The binder covered a surface of the molybdenum cofactor biosynthesis protein MoaD from Methanotrichaceae that combined a largely hydrophobic patch of β-strands, polar helices and loops at its edges, and a C-terminal tail rich in valine and glycine. All statements about binding rest on predicted structures, so both the complexes and the outcomes were computed rather than measured.

Target sequence: MIIRLKAFARFRDLLGGEMVVELPEGSTVFELLKRLASRSTDLSDQIFDASGKVKDDVNVMVKGRHFESLEGSETVLTDGDEVALFPVVVGG

Starting design, a 93-residue minibinder: DEDEDEEDENESIVLRIIKRLLRWLVRQFKEEEDEFDKGGDVDEDGLEELEDLIDILEYLADQFPDSPFVRKARKIIKAIKKAIEAIRAKRKQ

Predicted structure:
Amino acid sequence: MIIRLKAFARFRDLLGGEMVVELPEGSTVFELLKRLASRSTDLSDQIFDASGKVKDDVNVMVKGRHFESLEGSETVLTDGDEVALFPVVVGG
Amino acid sequence: DEDEDEEDENESIVLRIIKRLLRWLVRQFKEEEDEFDKGGDVDEDGLEELEDLIDILEYLADQFPDSPFVRKARKIIKAIKKAIEAIRAKRKQ
């Protein structure tokens, strides 16, 4: 299945602005993020903590919906889904 | 406001993010504008950070075009984009 990825800010610098990602049918947001992280150590460090969990400052939109309003990183993706990836840049 | 949303968890989450990013954008822009007005050096990294924030805000704002808050946010974003363009134009002189 094909996912249309938009990356912003630091993720755009590492991935490019827009790309297509091919994943096995039934893949989740977590599996998408693992695929992206395999591209470089810098990207892995921005996405995952030392325990292998997705960092709190990683934000994912699936078909215009924030993944925390869905099933979080376990949200199942469908062929042709638009996914946006951005960091939270606000600390206070 | 989260208390005023019925059960739309997505809108509540995204509007909170927009509010945070907008406050950050305005603060960062004021710092760059103040530096530019003093004749100081506004570096490319500072302007790129502002543009990164704007890109995220525009993406998120597109999800809620009918929100009164989003309409106000778009006016602020547009004004800041225009001001950044003016700063970049003067730096090339």
């Amino acid at each position: 299945m094909i996912i249309r990825l938009k990356a912003f800010a630091r993720f755009r610098d590492l991935l490019g602005g827009e790309m297509v990602v091919e994943l096995p049918e039934g893949s989740t947001v977590f599996e998408l993020l693992k695929r992206l992280a395999s591209r470089s150590t810098d990207l892995s460090d921005q996405i995952f903590d030392a325990s292998g969990k997705v960092k709190d400052d990683v934000n994912v939109m699936v078909k215009g919906r924030h993944f925390e309003s869905l099933e979080g990183s376990e949200t199942v993706l469908t062929d042709g889904d638009e996914v946006a990836l951005f960091p939270v840049v606000v600390g206070g | 406001d989260e208390d005023e949303d019925e059960e739309d968890e997505n809108e509540s989450i995204v509007l909170r993010i927009i509010k945070r990013l907008l406050r950050w954008l305005v603060r960062q822009f004021k710092e760059e504008e103040d530096e530019f007005d003093k004749g100081g050096d506004v570096d490319e990294d500072g302007l790129e950070e502002l543009e990164d924030l704007i890109d995220i805000l525009e993406y998120l704002a597109d999800q809620f075009p009918d929100s009164p808050f989003v309409r106000k946010a778009r006016k602020i974003i547009k004004a800041i984009k225009k001001a950044i363009e003016a700063i970049r134009a003067k730096r090339k002189q």

On binder helix 1, Glu9, Asn10 and Ile13 met the target's Arg65–Ser69 segment, Val14 packed against target Met61, and Arg27 hydrogen-bonded to the backbone of target Gly92. On helix 2, Ile56, Tyr59 and Leu60 covered the target's Phe8, Met61, Ala84 and Phe86, while Asp52 and Asp55 formed salt bridges with its Arg12. Each round mutated the best design so far, termed the parent.

## Round 1

The model predicted that L21F/I56F/Q63D greatly weakened the interface. On helix 1, Phe21 gained packing against target Phe86 and Val88. On helix 2, Phe56 kept the isoleucine's partners, Phe8 and Phe86, while Asp63 only grazed target Gly64. Binder Leu60 lost contact with Phe86, suggesting that the added rings crowded this patch. The starting design remained the parent.

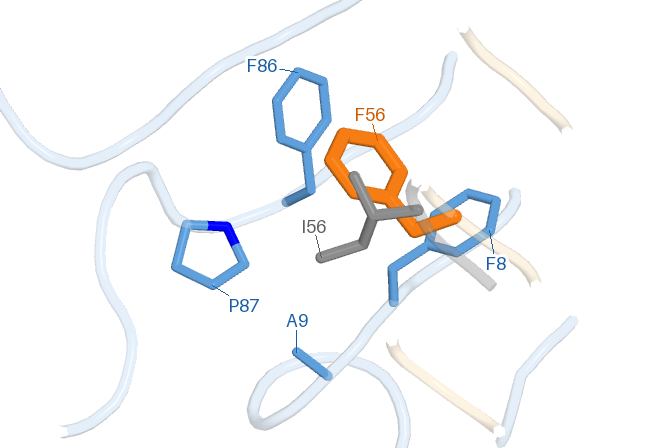
I56F is shown with the old side chain in gray, the new one in orange, and target Phe8, Ala9, Phe86 and Pro87 in blue. Throughout, dashed lines are the polar contacts of just the one model drawn; a bond that most other predictions lack is treated as absent in the text.

## Round 2

The R27I/D52Q/L53I variant's engagement with the target likely remained steady. Ile27 gave up the hydrogen bond to target Gly92, and Gln52 traded the Arg12 salt bridge for a hydrogen bond to target Asp13. Neither residue at position 53 made a stable contact. The lost interactions appeared dispensable or compensated, and the parent was kept.

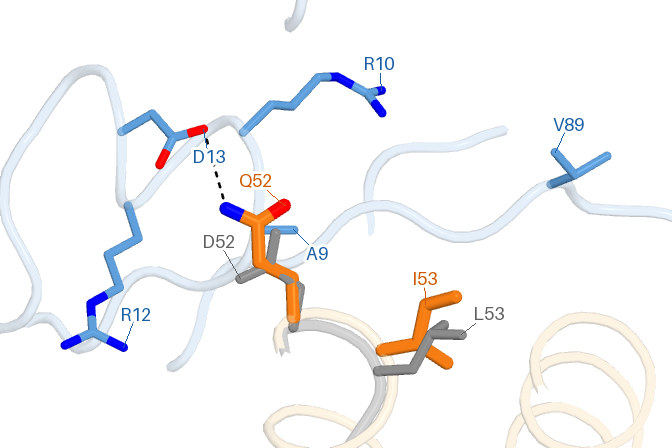
D52Q and L53I are shown near target Ala9, Arg12, Asp13 and Val89.

## Round 3

Carrying N10Q/I13Q/W24V, the binder formed a weaker predicted interaction than the parent and was set aside. Binder Asn10 had packed against target Arg65 and Ser69 and hydrogen-bonded to the His66 backbone; the longer glutamine did neither. Gln13 lost most of the isoleucine's packing, and Val24 lost a marginal contact with the tail. Helix 1 had probably loosened its hold.

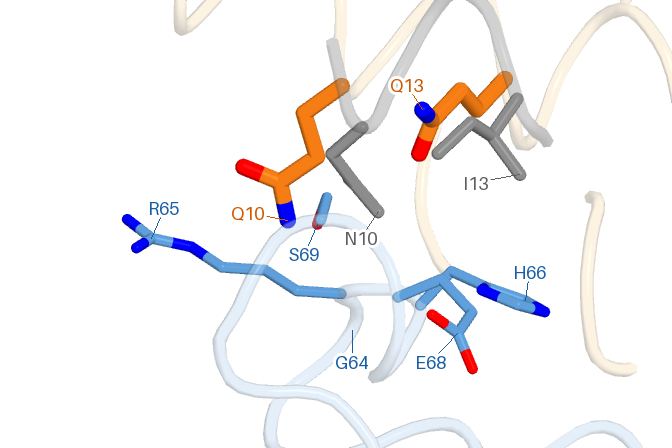
N10Q and I13Q are shown beside target Arg65, His66, Glu68 and Ser69.

## Round 4

For W24N/E33K/E48K, the computed change in binding was an increase. Lys48, on helix 2, formed a salt bridge with target Asp13, where glutamate had offered a like charge and no stable contact. Asn24 brushed target Val88, and Lys33 stayed clear of the interface. Binder Arg20 and Glu49 gained packing on the tail, although Asp52 now lay near the like-charged Asp13. Better charge matching and tail contact may both have contributed. This variant became the parent.

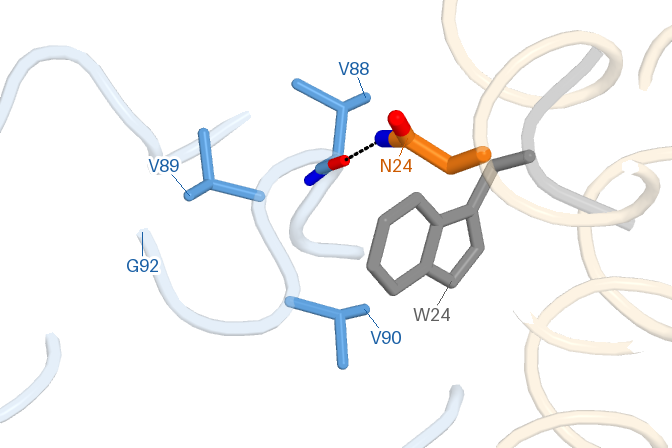
W24N is shown beside target Val88, Val89, Val90 and Gly92.

## Round 5

Predicted binding by the N10S/E49F/Y59L variant trailed the parent's by a wide margin. Ser10 retained only target Ser69, and Phe49 packed against Ala9 instead of Val90. Leu59 merely skimmed Met61 and Gly64, whereas the tyrosine ring had spanned Phe8, Met61 and Ala84. The binder shifted and lost the Lys48 salt bridge, plausibly because both helices had lost anchors. The parent was retained.

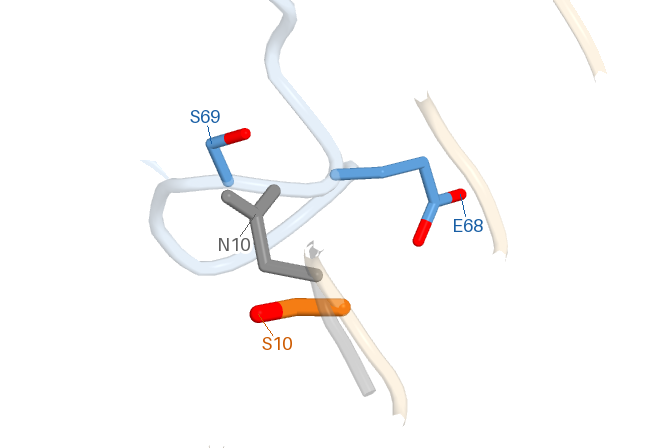
N10S is shown near target Glu68 and Ser69, with the old binder superimposed on the new pose.

## Round 6

According to the model, I13N/K48N/I56Q severely weakened the interface. Asn13 kept only a faint contact with target Ser69, Asn48 lacked the salt bridge, and Gln56 retained Phe8 but lost Phe86. An amide is costly to bury among aromatic rings, which may explain part of the decline. New packing by binder Ile17 did not compensate, and the variant was dropped.

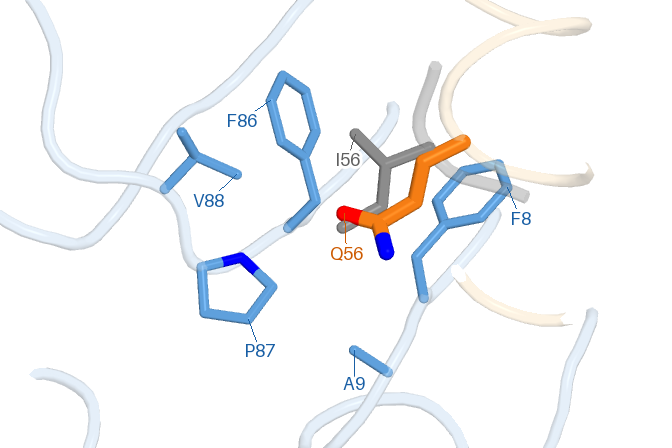
I56Q is shown among target Phe8, Ala9, Phe86, Pro87 and Val88.

## Round 7

The D8K/N10H/I56M variant's engagement likely diminished, leaving the parent in place. Loop position 8 made no stable contact before or after. His10 hydrogen-bonded to the backbone of target Gly64 and His66, and Met56 added Ala9 and Pro87 to the isoleucine's partners. These richer contacts did not explain the outcome.

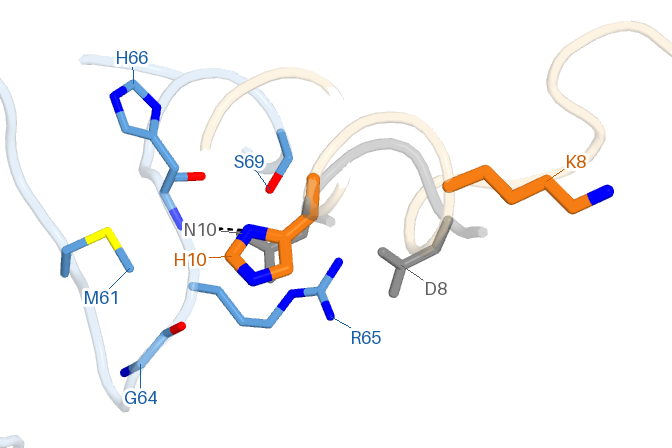
N10H and D8K are shown with target Gly64, Arg65, His66 and Ser69.

## Round 8

With I13R/V14A/I56L, the modelled interaction was far weaker than the parent's. Arg13 still lay against target His66 and Glu68 and hydrogen-bonded to Ser69, and Leu56 still met Phe8 and Phe86. Ala14, however, no longer reached target Met61, and binder Tyr59 also lost that contact. Poorer coverage of the methionine was a plausible cause. None of the mutations was kept.

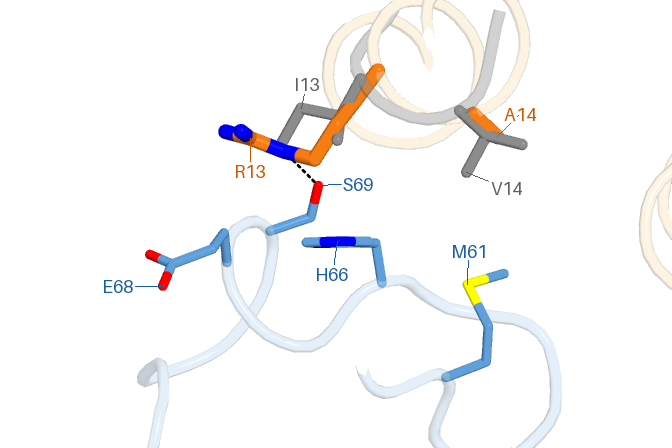
I13R and V14A are shown with target Met61, His66, Glu68 and Ser69.

## Round 9

I13L/K48L/L60F produced essentially no change in predicted binding. Leu13 preserved the packing against target His66, Glu68 and Ser69, and Phe60 preserved that against Met61 and Phe86, as suited hydrophobic replacements. Leu48 gave up the Asp13 salt bridge, which therefore seemed inessential here, although binder Gln28 gained a possibly offsetting hydrogen bond to the Val90 backbone. The parent was unchanged.

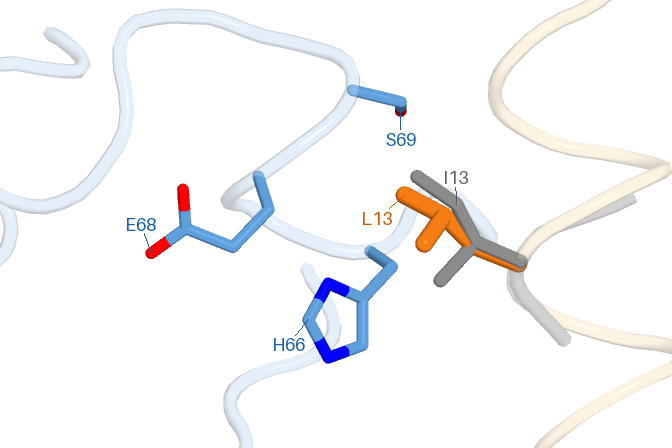
I13L is shown against target His66, Glu68 and Ser69.

## Round 10

Computed binding by the N10Q/L21S/K48E variant fell short of the parent's, and it was discarded. Gln10 again lacked the asparagine's contacts, Ser21 lost the leucine's packing on target Val88, and Glu48 removed the salt bridge. Binder Arg20 and Glu49 also left the tail, so the decline may have reflected several separate losses.

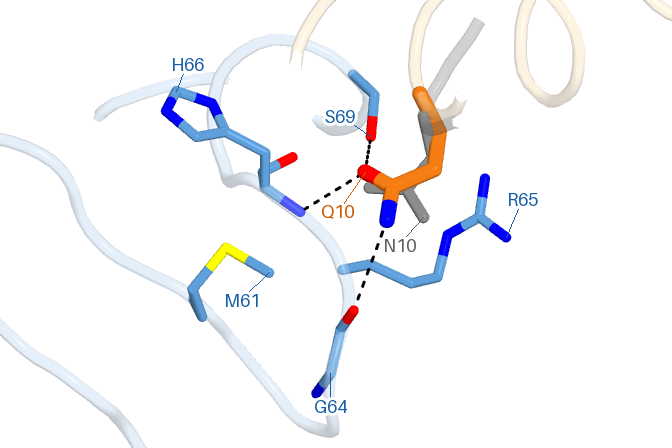
N10Q is shown near target Gly64, Arg65, His66 and Ser69.

## Round 11

The model indicated that E9K/I13Y/L21R weakened the interface substantially. Lys9 lost the packing on target Ser69, and Tyr13 retained only Glu68, suggesting that its ring fitted poorly where isoleucine had sat. Arg21 kept Val88 and added hydrogen bonds to the backbone of Pro87 and Val88, but binder Arg20 lost its Val88 contact. The parent was retained.

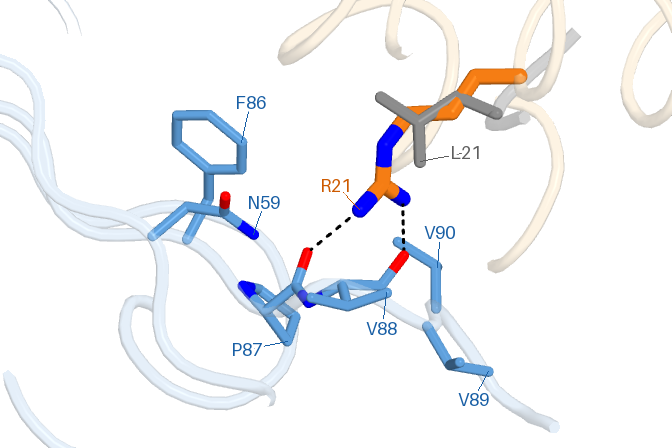
L21R is shown beside target Phe86, Pro87, Val88 and Val89.

## Round 12

Engagement by the N10W/K48A/D55N variant likely declined, and it was not carried forward. The bulky Trp10 made no stable target contact, and Ala48 could not pair with target Asp13. Asn55 still packed against Phe8 but lacked the charge for the Arg12 salt bridge. Polar anchoring was thus reduced on both helices.

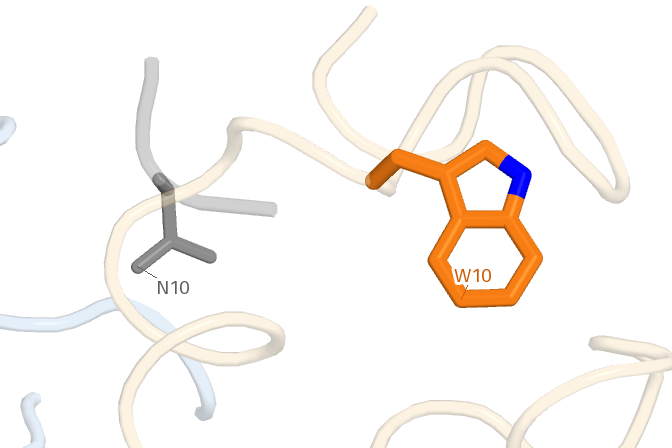
N10W is shown with the old binder superimposed on the new pose and no target residue close enough to be drawn.

## Round 13

Bearing E9R/V14T/Y59I, the binder formed a much weaker predicted interaction than the parent, which was kept. Arg9 maintained contact with target Ser69, but Thr14 lost Met61, and Ile59 retained only Phe8 of the tyrosine's partners. Binder Asp55 also lost Phe8 and Arg12. As in round 8, reduced packing around Met61 may have contributed.

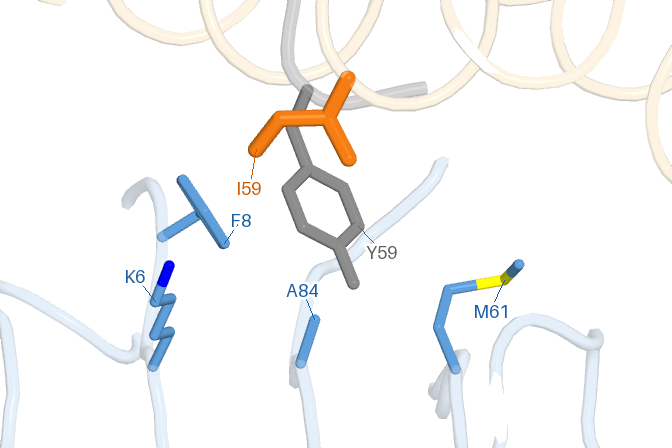
Y59I is shown with target Lys6, Phe8, Met61 and Ala84.

## Round 14

For Q28M/K48L/Y59I, the computed change in binding was a large decrease. Met28, like the glutamine, only brushed target Val90, and Leu48 lacked the salt bridge. Ile59 again failed to reach Met61 and Ala84. Because K48L had been tolerated in round 9, loss of the tyrosine was the likeliest cause, although it was not tested alone. The variant was dropped.

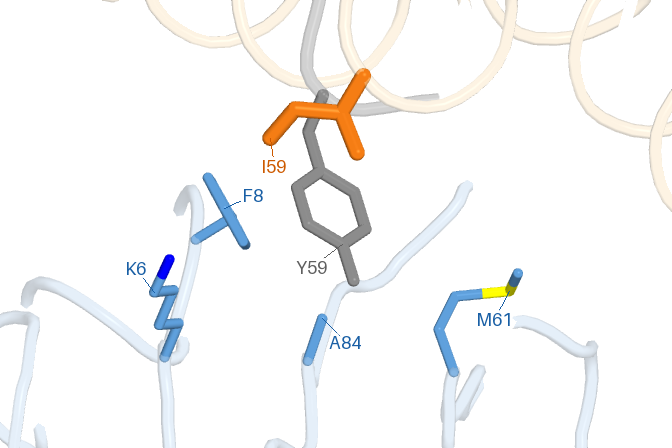
Y59I is shown near target Phe8, Met61 and Ala84.

## Round 15

Predicted binding by the K48G/I56E/L60F variant lagged far behind the parent's. Phe60 kept target Met61 and Phe86, as in round 9, but Glu56 lost Phe86 and placed a charge against Phe8, probably at a high desolvation cost. Gly48 removed the salt bridge and may have destabilized helix 2, whose Glu49 and Leu53 lost target Val90. The parent stood.

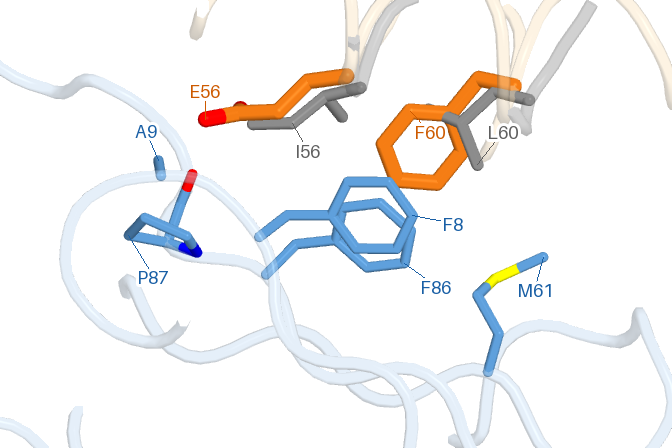
I56E and L60F are shown among target Phe8, Met61, Phe86 and Pro87.

## Round 16

In the model, V14L/L21Q/Q63F left the interface about as strong as before. Leu14 added target His66 to its Met61 contact, and Gln21 retained Val88. Phe63, on helix 2, packed against Met61 and Gly64, where glutamine had only grazed the latter. Lost tail packing by binder Arg20, Glu49 and Leu53 may have cancelled these gains. The parent was kept.

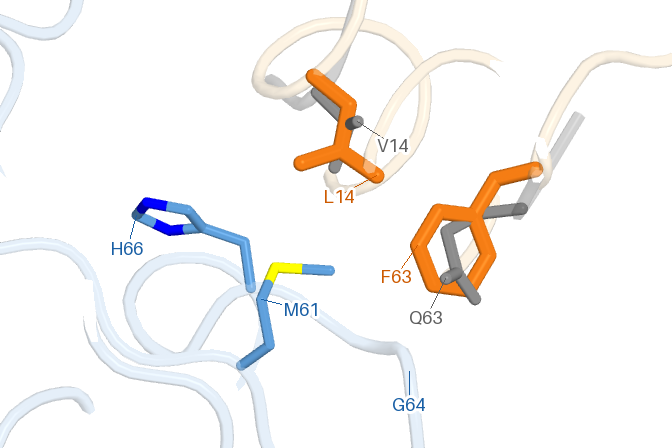
V14L and Q63F are shown with target Met61, Gly64 and His66.

## Round 17

The R20S/D55K/L60K variant's engagement likely fell sharply, and it was discarded. Its position on the target could not be modelled reliably, so the new contacts were unknown. In the parent, Arg20 had packed against target Val88, Asp55 had paired with Arg12, and Leu60 had covered Met61 and Phe86. Lysines would be expected to repel Arg12 and to suit the hydrophobic patch poorly.

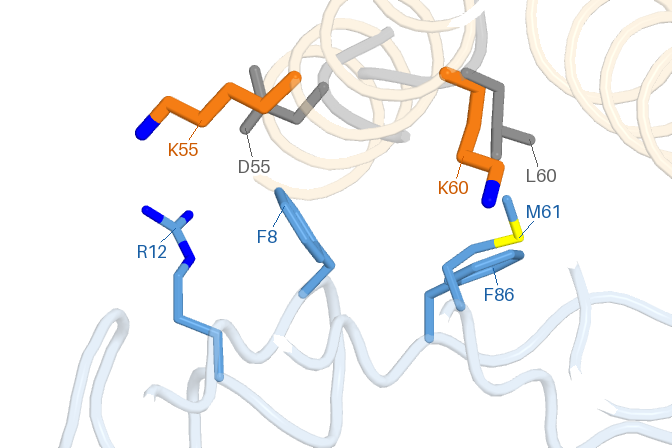
L60K and D55K are shown with target Phe8, Arg12, Met61 and Phe86.

## Round 18

Carrying N10H/I17A/Y59L, the binder formed a weaker modelled interaction than the parent and was not retained. His10 kept the hydrogen bond to the target's His66 backbone but lost Ser69, and Ala17 shed most of the isoleucine's light contacts. Leu59 packed against Phe8, Ala84 and Phe86 but not Met61, again suggesting that an aliphatic side chain could not fully replace the ring.

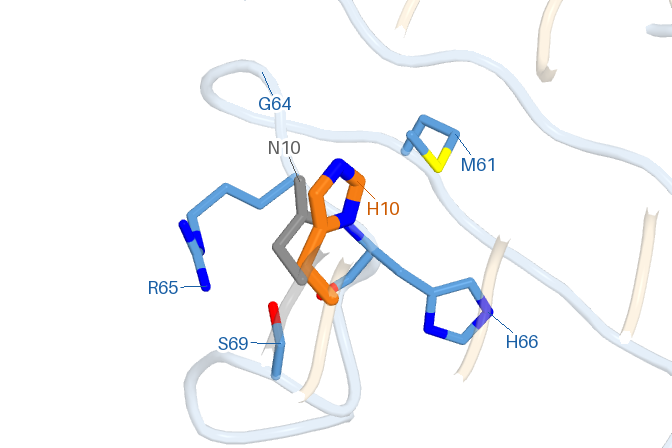
N10H is shown beside target Met61, Arg65, His66 and Ser69.

## Round 19

D1S/E6L/Q63F gave an increase in predicted binding, and the variant became the parent. Loop positions 1 and 6 made no stable target contact before or after. Phe63 again packed against target Met61 and Gly64, now without the tail losses of round 16, and binder Gln28 gained a hydrogen bond to the Val90 backbone. Extended hydrophobic coverage was a plausible explanation, although removal of the acidic loop residues could also have contributed.

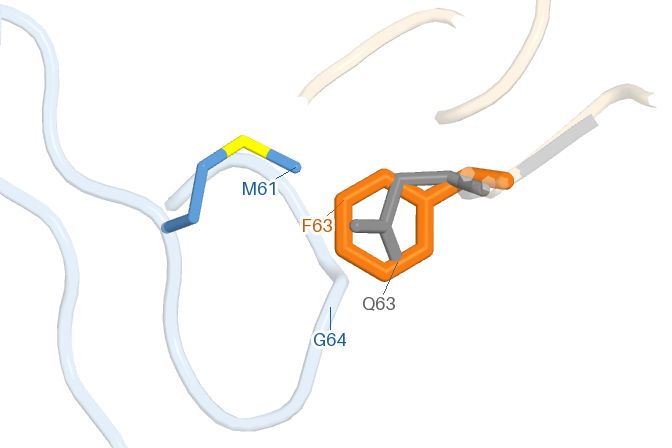
Q63F is shown against target Met61 and Gly64.

## Final design and interface preferences

The best design came from round 19 and carried D1S/E6L/W24N/E33K/E48K/Q63F. Its interface was modelled with confidence, and its predicted binding far exceeded that of the starting design.

Final sequence: SEDEDLEDENESIVLRIIKRLLRNLVRQFKEEKDEFDKGGDVDEDGLKELEDLIDILEYLADFFPDSPFVRKARKIIKAIKKAIEAIRAKRKQ

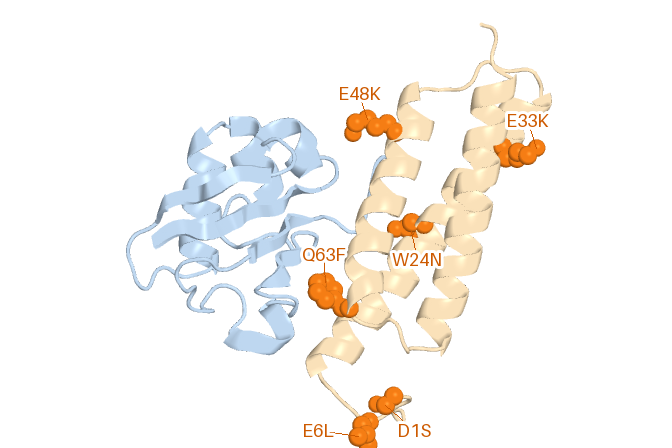
The final complex is shown with the target in pale blue, the binder in pale orange, and side chains that differ from the start as orange spheres.

Because mutations were always combined, preferences at single positions were inferences. The predictions favored hydrophobic coverage of the target's Phe8, Met61, Ala84 and Phe86, using isoleucine at binder position 56, tyrosine at 59, leucine or phenylalanine at 60, valine or leucine at 14, and probably phenylalanine at 63. Every variant replacing Ile56 or Tyr59 fared worse, even with hydrophobic substitutes.

Against the target's Arg65–Ser69 segment, the predictions favored asparagine at binder position 10, hydrogen-bonded to the His66 backbone, and isoleucine or leucine at 13. At the charged edge, they favored Asp55 opposite target Arg12, whereas the salt bridge from Lys48 to target Asp13 appeared optional. The target's tail supplied further packing for binder Arg20, Leu21, Glu49 and Leu53, and backbone hydrogen bonds for Asn24 and Gln28.

The changes to avoid, on these predictions, were polar or charged side chains on the hydrophobic patch, a positive charge facing Arg12, polar or aromatic residues at 13, shrinking position 14, and replacing Asn10, Ile56 or Tyr59, even when the substitute appeared to make more contacts.